Scientist: The target is the BetR N-terminal domain-containing transcription regulator from Roseburia porci.

Target sequence: MKGDEKSMPKLKIPEYEMQNRRTKAVIAEITELEAVDTKALAKILGLSASSVNRKKRHPEQFTLAEIRALVKRFKLTAEQQAKLIGVSEL

Starting nanobody, numbered sequentially along the chain: QVQLVESGGGLVQPGRSLRLSCAASGYSFDLYLMAWYRQAPGKQRELVASIDLSGLANYADSVKGRFTISRDNGKNTVYLQMNSLKPEDTAVYYCNVLGEDYWGQGTQVTVSS

This is the structural model for those sequences.
Amino acid sequence: MKGDEKSMPKLKIPEYEMQNRRTKAVIAEITELEAVDTKALAKILGLSASSVNRKKRHPEQFTLAEIRALVKRFKLTAEQQAKLIGVSEL
Amino acid sequence: QVQLVESGGGLVQPGRSLRLSCAASGYSFDLYLMAWYRQAPGKQRELVASIDLSGLANYADSVKGRFTISRDNGKNTVYLQMNSLKPEDTAVYYCNVLGEDYWGQGTQVTVSS
């Protein structure tokens, strides 16, 4: 194999992974700015603390109802909602 | 592997200013939402400020109007300008990507009269 990067395929992060990273970051931002910890978030969403921790790492596992609860609880703007879904880019 | 290196901390008197820097190095990583956190002795780490790739920033209420986060995307560097420092700002300061657990050593800021 040539050591010249011009002729090699480049690795890309899959779109779903980029979307999940955006969603994870937004959830961290909105909850942490208000100091909402895992136990408080679990109560808001009707989940166990273990489930909240798992879904924070894997935000694709949040149900639509749970996402709507986040939008309502944190009064997210339209821009924040787009970022939360992972479709808003910078 | 991403590495985040904080610098610029120190001992200062109340009312003074400090500017922290965070240099990102390693393989290419999504620097979408960068943040400064702090952890005071005996307290949990708390989010201080965040900044997206376009420069849009958000702040914890305790630092609004005193702290300014900024970024230089060409250098993969994030800054925290801390003005009007108070003893309650004393902490180890860390940068990170929001939602990730890539914690370095941080930089100590001590505000003491």
């Amino acid at each position: 194999m040539k050591g010249d990067e011009k002729s090699m395929p480049k690795l890309k992060i899959p779109e779903y992974e980029m979307q999940n990273r955006r969603t994870k970051a937004v959830i961290a931002e909105i909850t942490e700015l208000e100091a909402v910890d895992t136990k408080a978030l679990a109560k808001i969403l009707g989940l166990s603390a273990s489930s909240v921790n798992r879904k924070k790492r894997h935000p694709e596992q949040f149900t639509l109802a749970e996402i709507r609860a986040l939008v309502k609880r944190f009064k997210l703007t339209a821009e924040q909602q787009a970022k939360l879904i992972g479709v808003s880019e910078l | 592997q991403v590495q985040l290196v904080e610098s610029g901390g120190g001992l200062v008197q109340p009312g003074r200013s400090l500017r922290l820097s965070c240099a990102a190095s390693g393989y290419s990583f999504d620097l979408y939402l960068m943040a400064w956190y702090r952890q005071a002795p005996g307290k949990q780490r708390e989010l201080v400020a965040s900044i997206d790739l376009s420069g849009l920033a958000n702040y914890a209420d305790s630092v609004k109007g005193r702290f300014t986060i900024s970024r230089d995307n060409g250098k993969n560097t994030v800054y925290l300008q801390m003005n009007s420092l108070k003893p309650e700002d004393t902490a180890v300061y860390y940068c990170n990507v929001l939602g990730e657990d890539y914690w370095g050593q941080g930089t100590q800021v001590t505000v003491s009269s």

Colleague: All structures and binding effects here are predictions from computer models of the interface, not measurements.

Scientist: Does changing the binder's aspartate 30 to leucine make it bind better?

Colleague: No, predicted binding is far worse. Asp30, in CDR1, rests against Met18 on a target helix. Leucine might seem a natural partner for methionine, but the variant has no reliable modelled pose, so the cause is unclear. The starting design remains the parent sequence.

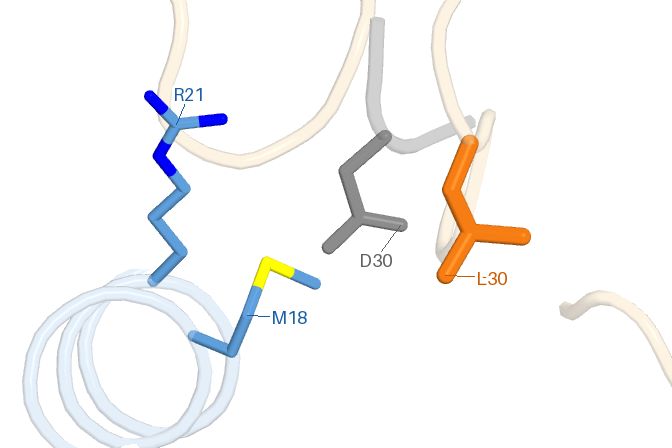
Aspartate 30 to leucine, overlaid on the parent's pose near target Met18 and Arg21, with the old side chain gray, the new one orange and target residues blue. Throughout, dashed lines are the polar contacts of just the one model drawn; the text follows the consensus of the predictions, so the two can differ.

Scientist: Characterise the binding outcome of tyrosine 59 to valine.

Colleague: Predicted binding is severely impaired. Tyr59, in CDR2, only grazes target Leu33, yet the valine variant cannot be placed with confidence. So light a contact hardly explains that; perhaps the ring supports the nanobody's own structure. Tyrosine stays.

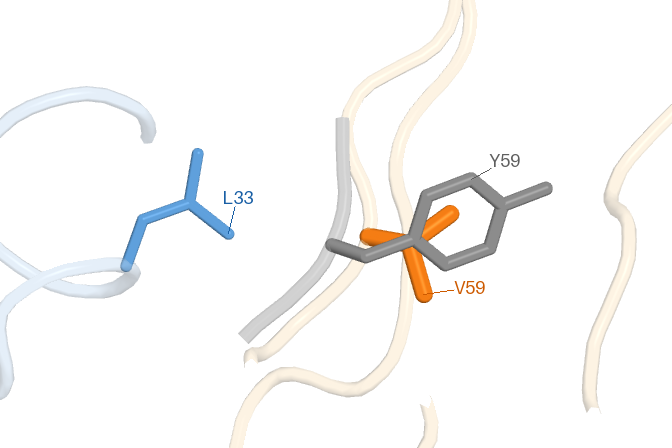
Tyrosine 59 to valine, with target Leu33.

Scientist: Suppose I introduce phenylalanine 29 to glutamate. What happens to binding?

Colleague: It is expected to stay put. In CDR1, a glancing contact with target Arg21 becomes a salt bridge. The charges match, but exposed ion pairs often gain little over contact with water. The parent sequence is unchanged.

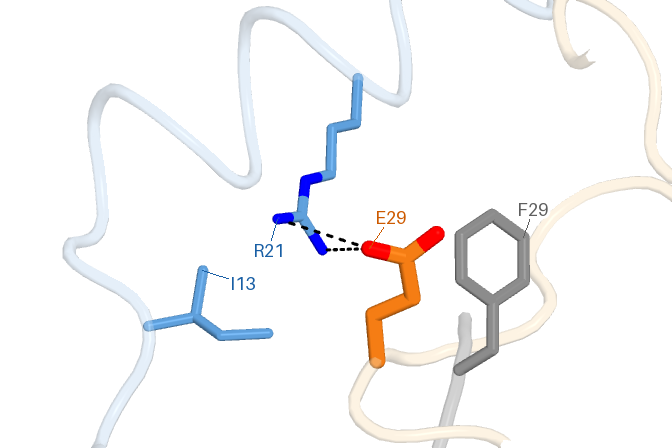
Phenylalanine 29 to glutamate, with target Ile13 and Arg21.

Scientist: Does serine 28 to threonine help?

Colleague: Yes, predicted binding goes up. Ser28 has no lasting target contact, while threonine, with its extra methyl group, brushes Leu11 and Ile13 in a target loop. More happens elsewhere: binder Phe29 settles against target Arg21, and binder Asp30 and Glu100 form salt bridges with target Arg22 and Arg21, respectively. The benefit may come from a better-seated CDR1. This variant becomes the parent sequence.

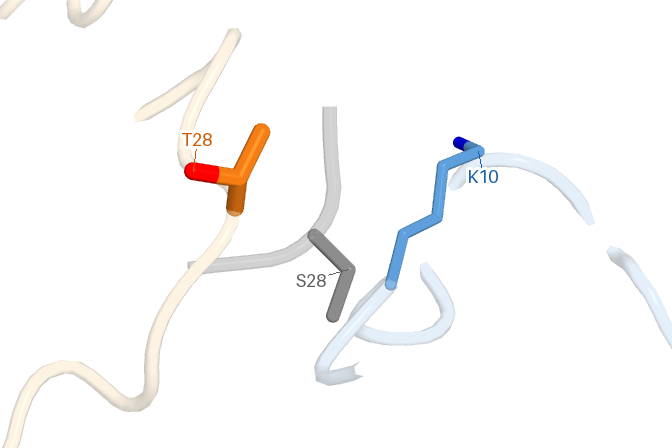
Serine 28 to threonine, with target Lys10.

Scientist: With Thr28 in place, characterise aspartate 30 to leucine.

Colleague: Binding is again predicted to be badly impaired. Here Asp30 both lies against target Met18 and pairs with target Arg22. Leucine cannot form that salt bridge, and no dependable pose emerges. It also failed before the bridge existed, though, so that loss is not the whole explanation. We keep the parent.

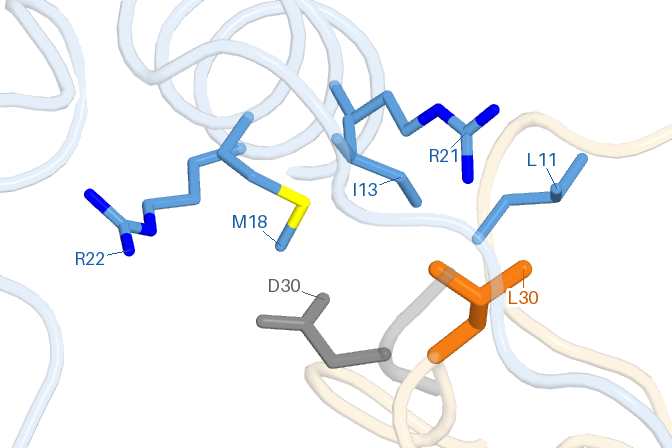
Aspartate 30 to leucine, with target Leu11, Ile13, Met18, Arg21 and Arg22.

Scientist: What happens if I introduce leucine 56 to asparagine?

Colleague: Predicted binding holds steady. Either side chain at this CDR2 position merely skims target Glu79 and Lys83, so the new amide finds no hydrogen bond in this pose. Binder Asp30 loses its bridge to target Arg22 at little apparent cost. The substitution is not carried forward.

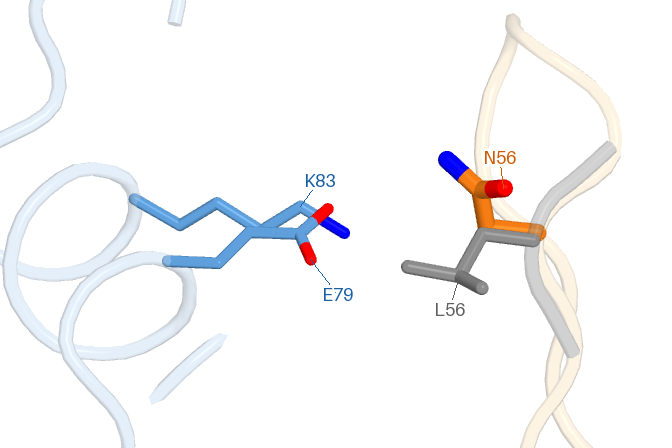
Leucine 56 to asparagine, with target Glu79 and Lys83.

Scientist: Does leucine 53 to asparagine improve binding?

Colleague: No, it is predicted to bind worse. Leu53, in CDR2, lightly touches target Arg22, whereas asparagine makes no lasting contact. Two salt bridges also disappear, binder Asp30 to target Arg22 and binder Glu100 to target Arg21. Leucine may help position the neighbouring loops, and it stays.

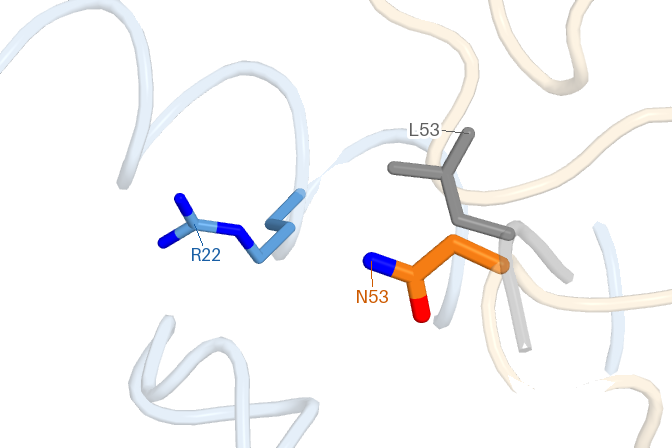
Leucine 53 to asparagine, with target Arg22.

Scientist: Characterise these together: phenylalanine 29 to glutamate, aspartate 30 to leucine, tyrosine 32 to leucine and asparagine 58 to arginine.

Colleague: Predicted binding improves, and the pose shifts. In CDR1, Glu29 gives up phenylalanine's packing on target Met18 and Arg21, and only skims Lys10, Leu11 and Met18. Leu30 leaves aspartate's partners, target Met18 and Arg22, to lie against Ile13 and Arg21. Where Tyr32 met target Arg22 and Leu90, Leu32 meets Met18, Arg21 and Arg22. The leucines suit this patch because arginine's long carbon stem, like methionine and isoleucine, offers a greasy surface.

In CDR2, Arg58 trades asparagine's hydrogen bond to target Glu29 for packing against it, keeps target Leu33 and reaches Gln80. Binder Leu33 loses contact with target Val26. No single substitution can take the credit, but Leu30, so damaging alone, is accommodated in this company. All four enter the parent sequence.

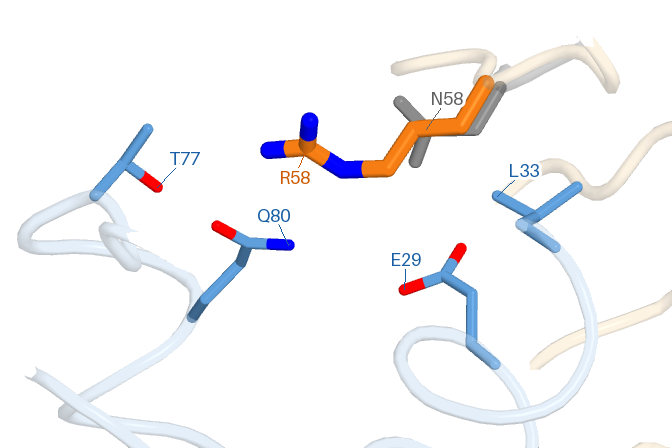
Asparagine 58 to arginine, with target Glu29, Leu33, Thr77 and Gln80.

Scientist: Suppose I now change arginine 58 to methionine. What happens?

Colleague: Predicted binding falls sharply. Methionine still lies against target Glu29 and Leu33 but loses Gln80. It mimics arginine's stem without the charged tip, which suggests that a polar end matters beside the acidic Glu29. Arginine stays.

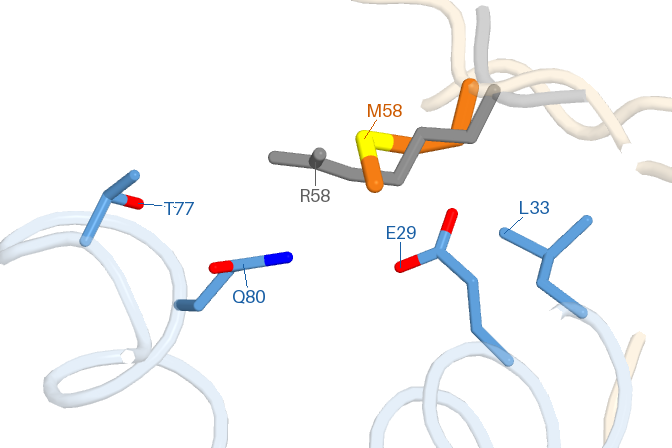
Arginine 58 to methionine, with target Glu29, Leu33, Thr77 and Gln80.

Scientist: Is binding better with glutamate 29 to phenylalanine, leucine 32 to tyrosine, leucine 53 to asparagine and serine 54 to leucine?

Colleague: No, it is predicted to be far worse, with no trustworthy pose. The variant restores two aromatic rings in CDR1, replacing the lightly engaged Glu29 and the Leu32 that rests on target Met18, Arg21 and Arg22. Positions 53 and 54 have no steady target contact in the parent. The rings may not fit the shifted arrangement, but the four effects cannot be separated. None is kept.

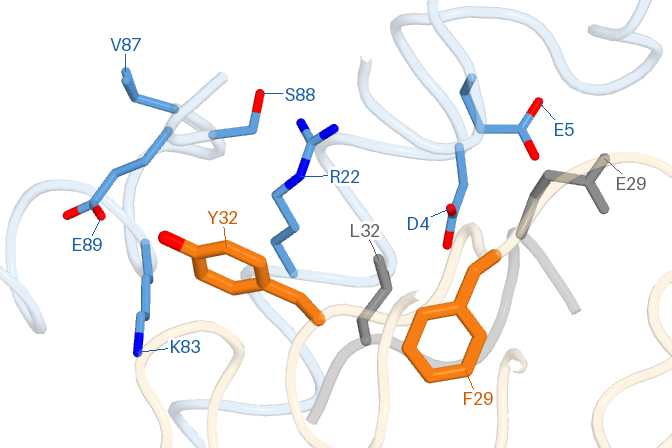
Leucine 32 to tyrosine and glutamate 29 to phenylalanine, with target residues including Arg22, Lys83 and Glu89.

Scientist: Characterise glutamate 29 to serine.

Colleague: Predicted binding is greatly impaired, and the model finds no convincing pose. Binder Glu29 only brushes target Lys10, Leu11 and Met18, so its contacts don't account for this. Its charge may help near the target's basic residues in this pose, although phenylalanine did just as well in the starting design. Glutamate stays.

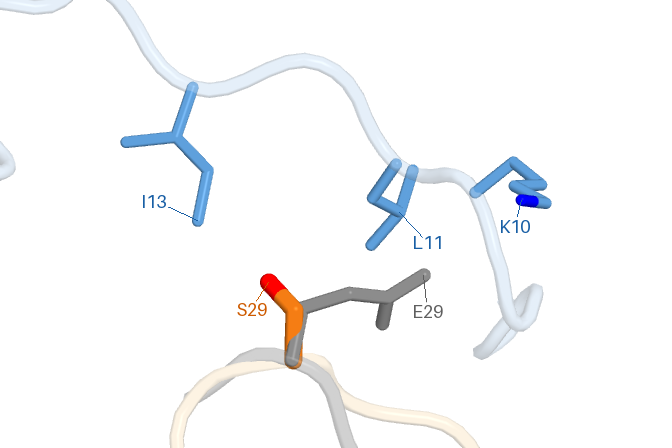
Glutamate 29 to serine, with target Lys10, Leu11 and Ile13.

Scientist: What happens with arginine 58 to leucine?

Colleague: Expected binding drops steeply. Arginine lies along target Glu29, Leu33 and Gln80, while leucine yields no reliable pose. Both nonpolar replacements fare poorly, and the original asparagine hydrogen-bonded to that glutamate, so the site seems to favor a polar side chain. The parent stands.

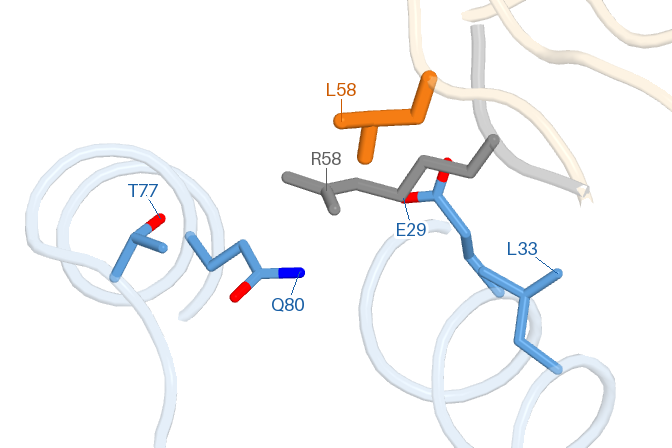
Arginine 58 to leucine, with target Glu29, Leu33, Thr77 and Gln80.

Scientist: Does leucine 56 to asparagine help in the current parent?

Colleague: Yes, predicted binding goes up. Leucine only grazes target Glu79, but the asparagine amide now donates a hydrogen bond to it. Nearby, binder Ser54 gains a hydrogen bond to target Glu89. This substitution was neutral earlier, so the shifted pose probably brings the partners within reach. Asn56 joins the parent sequence.

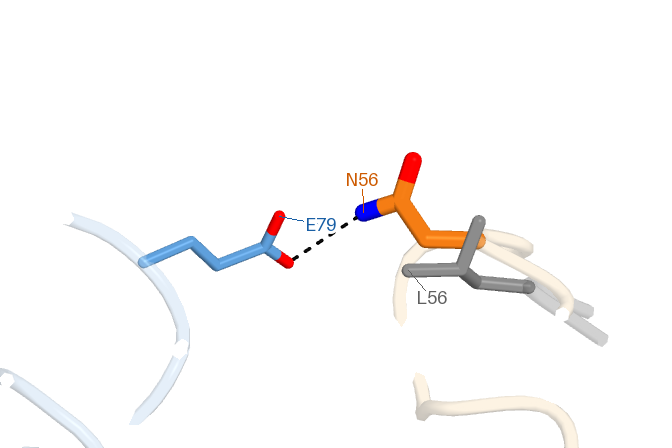
Leucine 56 to asparagine, with target Glu79.

Scientist: Characterise leucine 98 to methionine.

Colleague: Predicted binding is impaired. Both side chains at this CDR3 position cover Ala25, Ala28 and Glu29 on the target helix. Elsewhere, binder Arg58 gains a salt bridge to target Glu29 and binder Asp52 escapes a like charge at target Glu89, but binder Leu32 and Asp52 lose packing on target Arg21 and Lys83, respectively. Branched leucine may sit more snugly over the small alanines than flexible methionine. It stays.

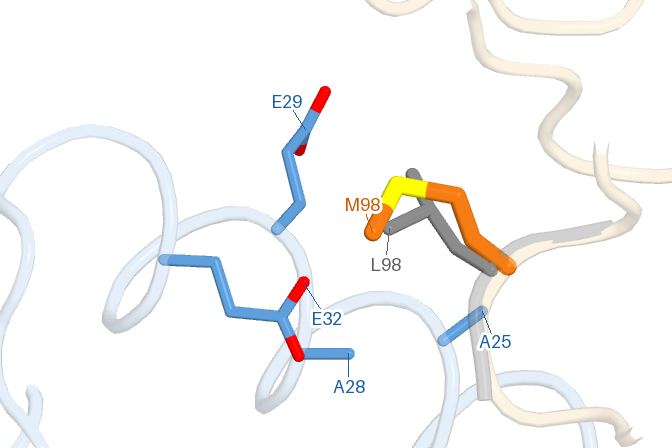
Leucine 98 to methionine, with target Ala25, Ala28, Glu29 and Glu32.

Scientist: Suppose I introduce glycine 99 to leucine. What happens?

Colleague: Computed binding decreases greatly. Gly99 passes close to target Lys24 and Ala28, and the leucine variant has no dependable pose. There may be no room for a side chain, or CDR3 may need glycine's backbone freedom. We keep glycine.

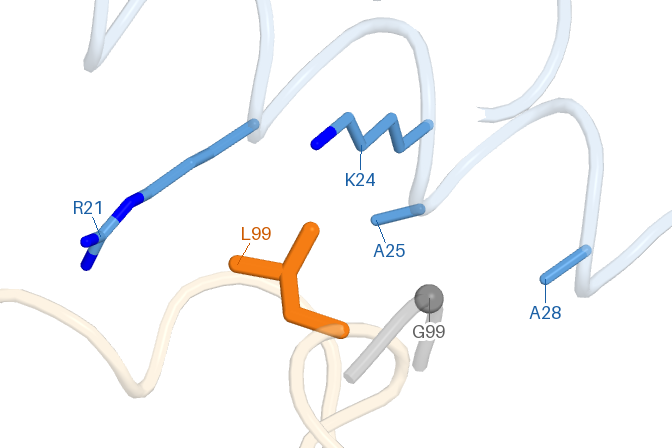
Glycine 99 to leucine, with target Arg21, Lys24, Ala25 and Ala28.

Scientist: Does tyrosine 102 to phenylalanine make it bind better?

Colleague: No, predicted binding stays about the same. Removing the hydroxyl costs this CDR3 residue its hydrogen bond to target Arg21. Meanwhile, binder Arg58 pairs with target Glu29, binder Leu33 and Asp52 reach target Leu90, and Asp52 loses packing on target Lys83 and Glu89, along with the repulsion from Glu89. Either the bond matters little or these changes offset it. The parent is unchanged.

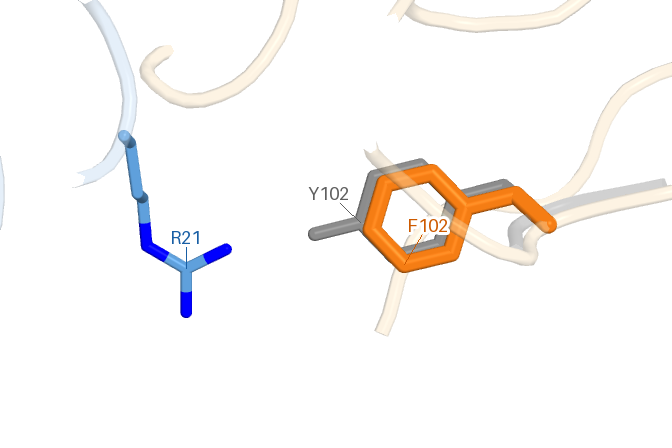
Tyrosine 102 to phenylalanine, with target Arg21.

Scientist: Characterise leucine 30 to glycine, leucine 32 to tyrosine, asparagine 56 to leucine and arginine 58 to asparagine together.

Colleague: Predicted binding is heavily impaired. Gly30 loses leucine's packing on target Ile13 and Arg21 and just brushes Met18. Tyr32 leaves target Met18 and Arg21 for Arg22, Ala25 and Glu89. Leu56 cannot hydrogen-bond to target Glu79, although Asn58 does bond to target Glu29. Binder Ser54 also loses its bonds to target Glu89, and framework Tyr37 its packing on target Glu32. The damage is plausibly shared between CDR1 packing and CDR2 hydrogen bonding. None is carried forward.

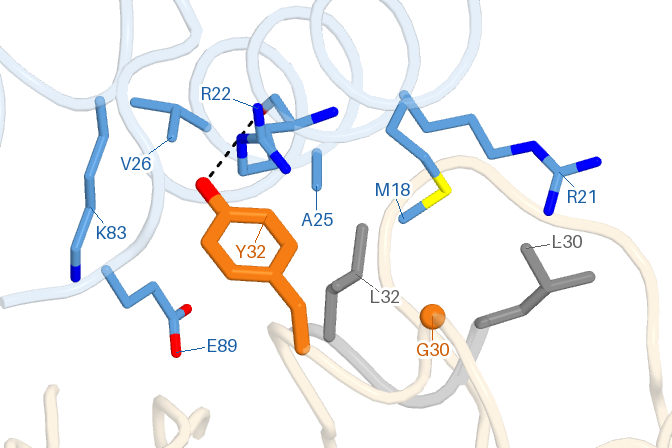
Leucine 32 to tyrosine and leucine 30 to glycine, with target residues including Met18, Arg21, Arg22, Ala25 and Glu89.

Scientist: What happens with serine 50 to tyrosine?

Colleague: Predicted binding collapses, leaving no credible pose. Ser50, in CDR2, sits against target Glu29 and hydrogen-bonds to it. Tyrosine also has a hydroxyl, but carries it on a large ring that probably crowds the helix. Serine stays.

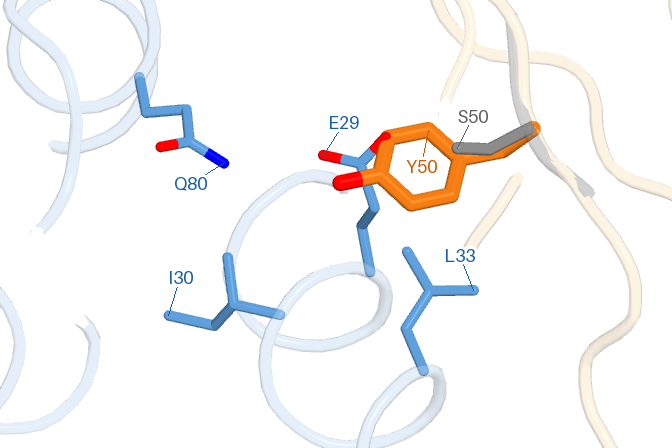
Serine 50 to tyrosine, overlaid on the parent's pose near target Glu29, Ile30, Leu33 and Gln80.

Scientist: Is binding better with tyrosine 27 to isoleucine, serine 50 to histidine, serine 54 to lysine and leucine 98 to valine?

Colleague: No, it is predicted to be far worse, and the variant cannot be placed reliably. Each substitution disturbs a contact: Tyr27 with target Leu11, Ser50 with target Glu29, Ser54 with target Glu89, and Leu98 with target Ala25, Ala28 and Glu29. Histidine may crowd the helix as tyrosine seems to, but no one change can be blamed. The parent is kept.

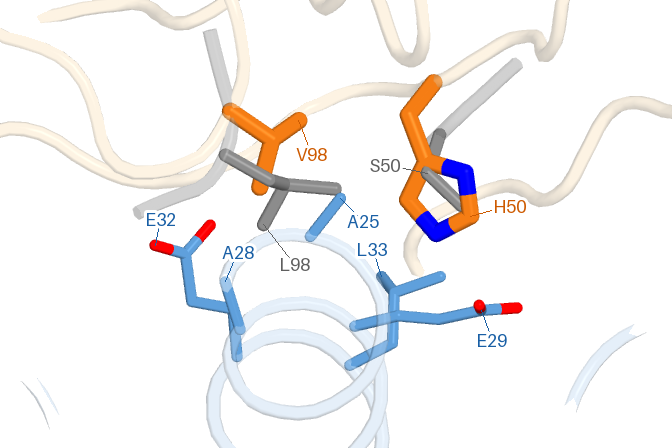
Leucine 98 to valine and serine 50 to histidine, with target Ala25, Ala28, Glu29, Glu32 and Leu33.

Scientist: Which design comes out best overall?

Colleague: The one carrying Thr28, Glu29, Leu30, Leu32, Asn56 and Arg58. It has a confidently modelled interface and is predicted to bind far better than the starting nanobody.

Its sequence: QVQLVESGGGLVQPGRSLRLSCAASGYTELLLLMAWYRQAPGKQRELVASIDLSGNARYADSVKGRFTISRDNGKNTVYLQMNSLKPEDTAVYYCNVLGEDYWGQGTQVTVSS

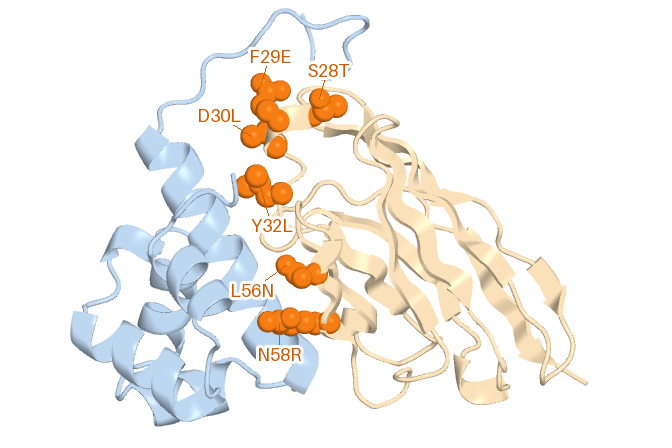
The final complex, with the target pale blue, the binder pale orange and side chains that differ from the start as orange spheres.

Scientist: So what does this target want from a binder?

Colleague: The predictions favor nonpolar packing along the helical face from target Met18 to Leu33. Binder Leu30 and Leu32 cover target Ile13, Met18 and Arg21, with Tyr27 on Leu11 beside them. Binder Leu33 and Leu98 cover the patch around target Ala25, and framework Leu47 meets target Glu32 and Leu33.

They also favor polar partners for the target's charges. Its acidic residues take hydrogen bonds: Glu29 from binder Ser50, Glu32 from Tyr37, Glu79 from Asn56 and Glu89 from Ser54, with binder Arg58 lying alongside target Glu29. Its basic residues take acids: binder Glu100 for Arg21 and Lys24, and binder Asp52 for Lys83.

In the binder, the predictions argue against bulk at 50 or 99, nonpolar residues at 58, methionine at 98 and asparagine at 53. Lightly engaged residues are not free to change either, as Glu29 to serine and Tyr59 to valine show. Finally, Leu30 and Asn56 are favored only in the reshaped interface, so each side chain should be judged in the pose it will occupy.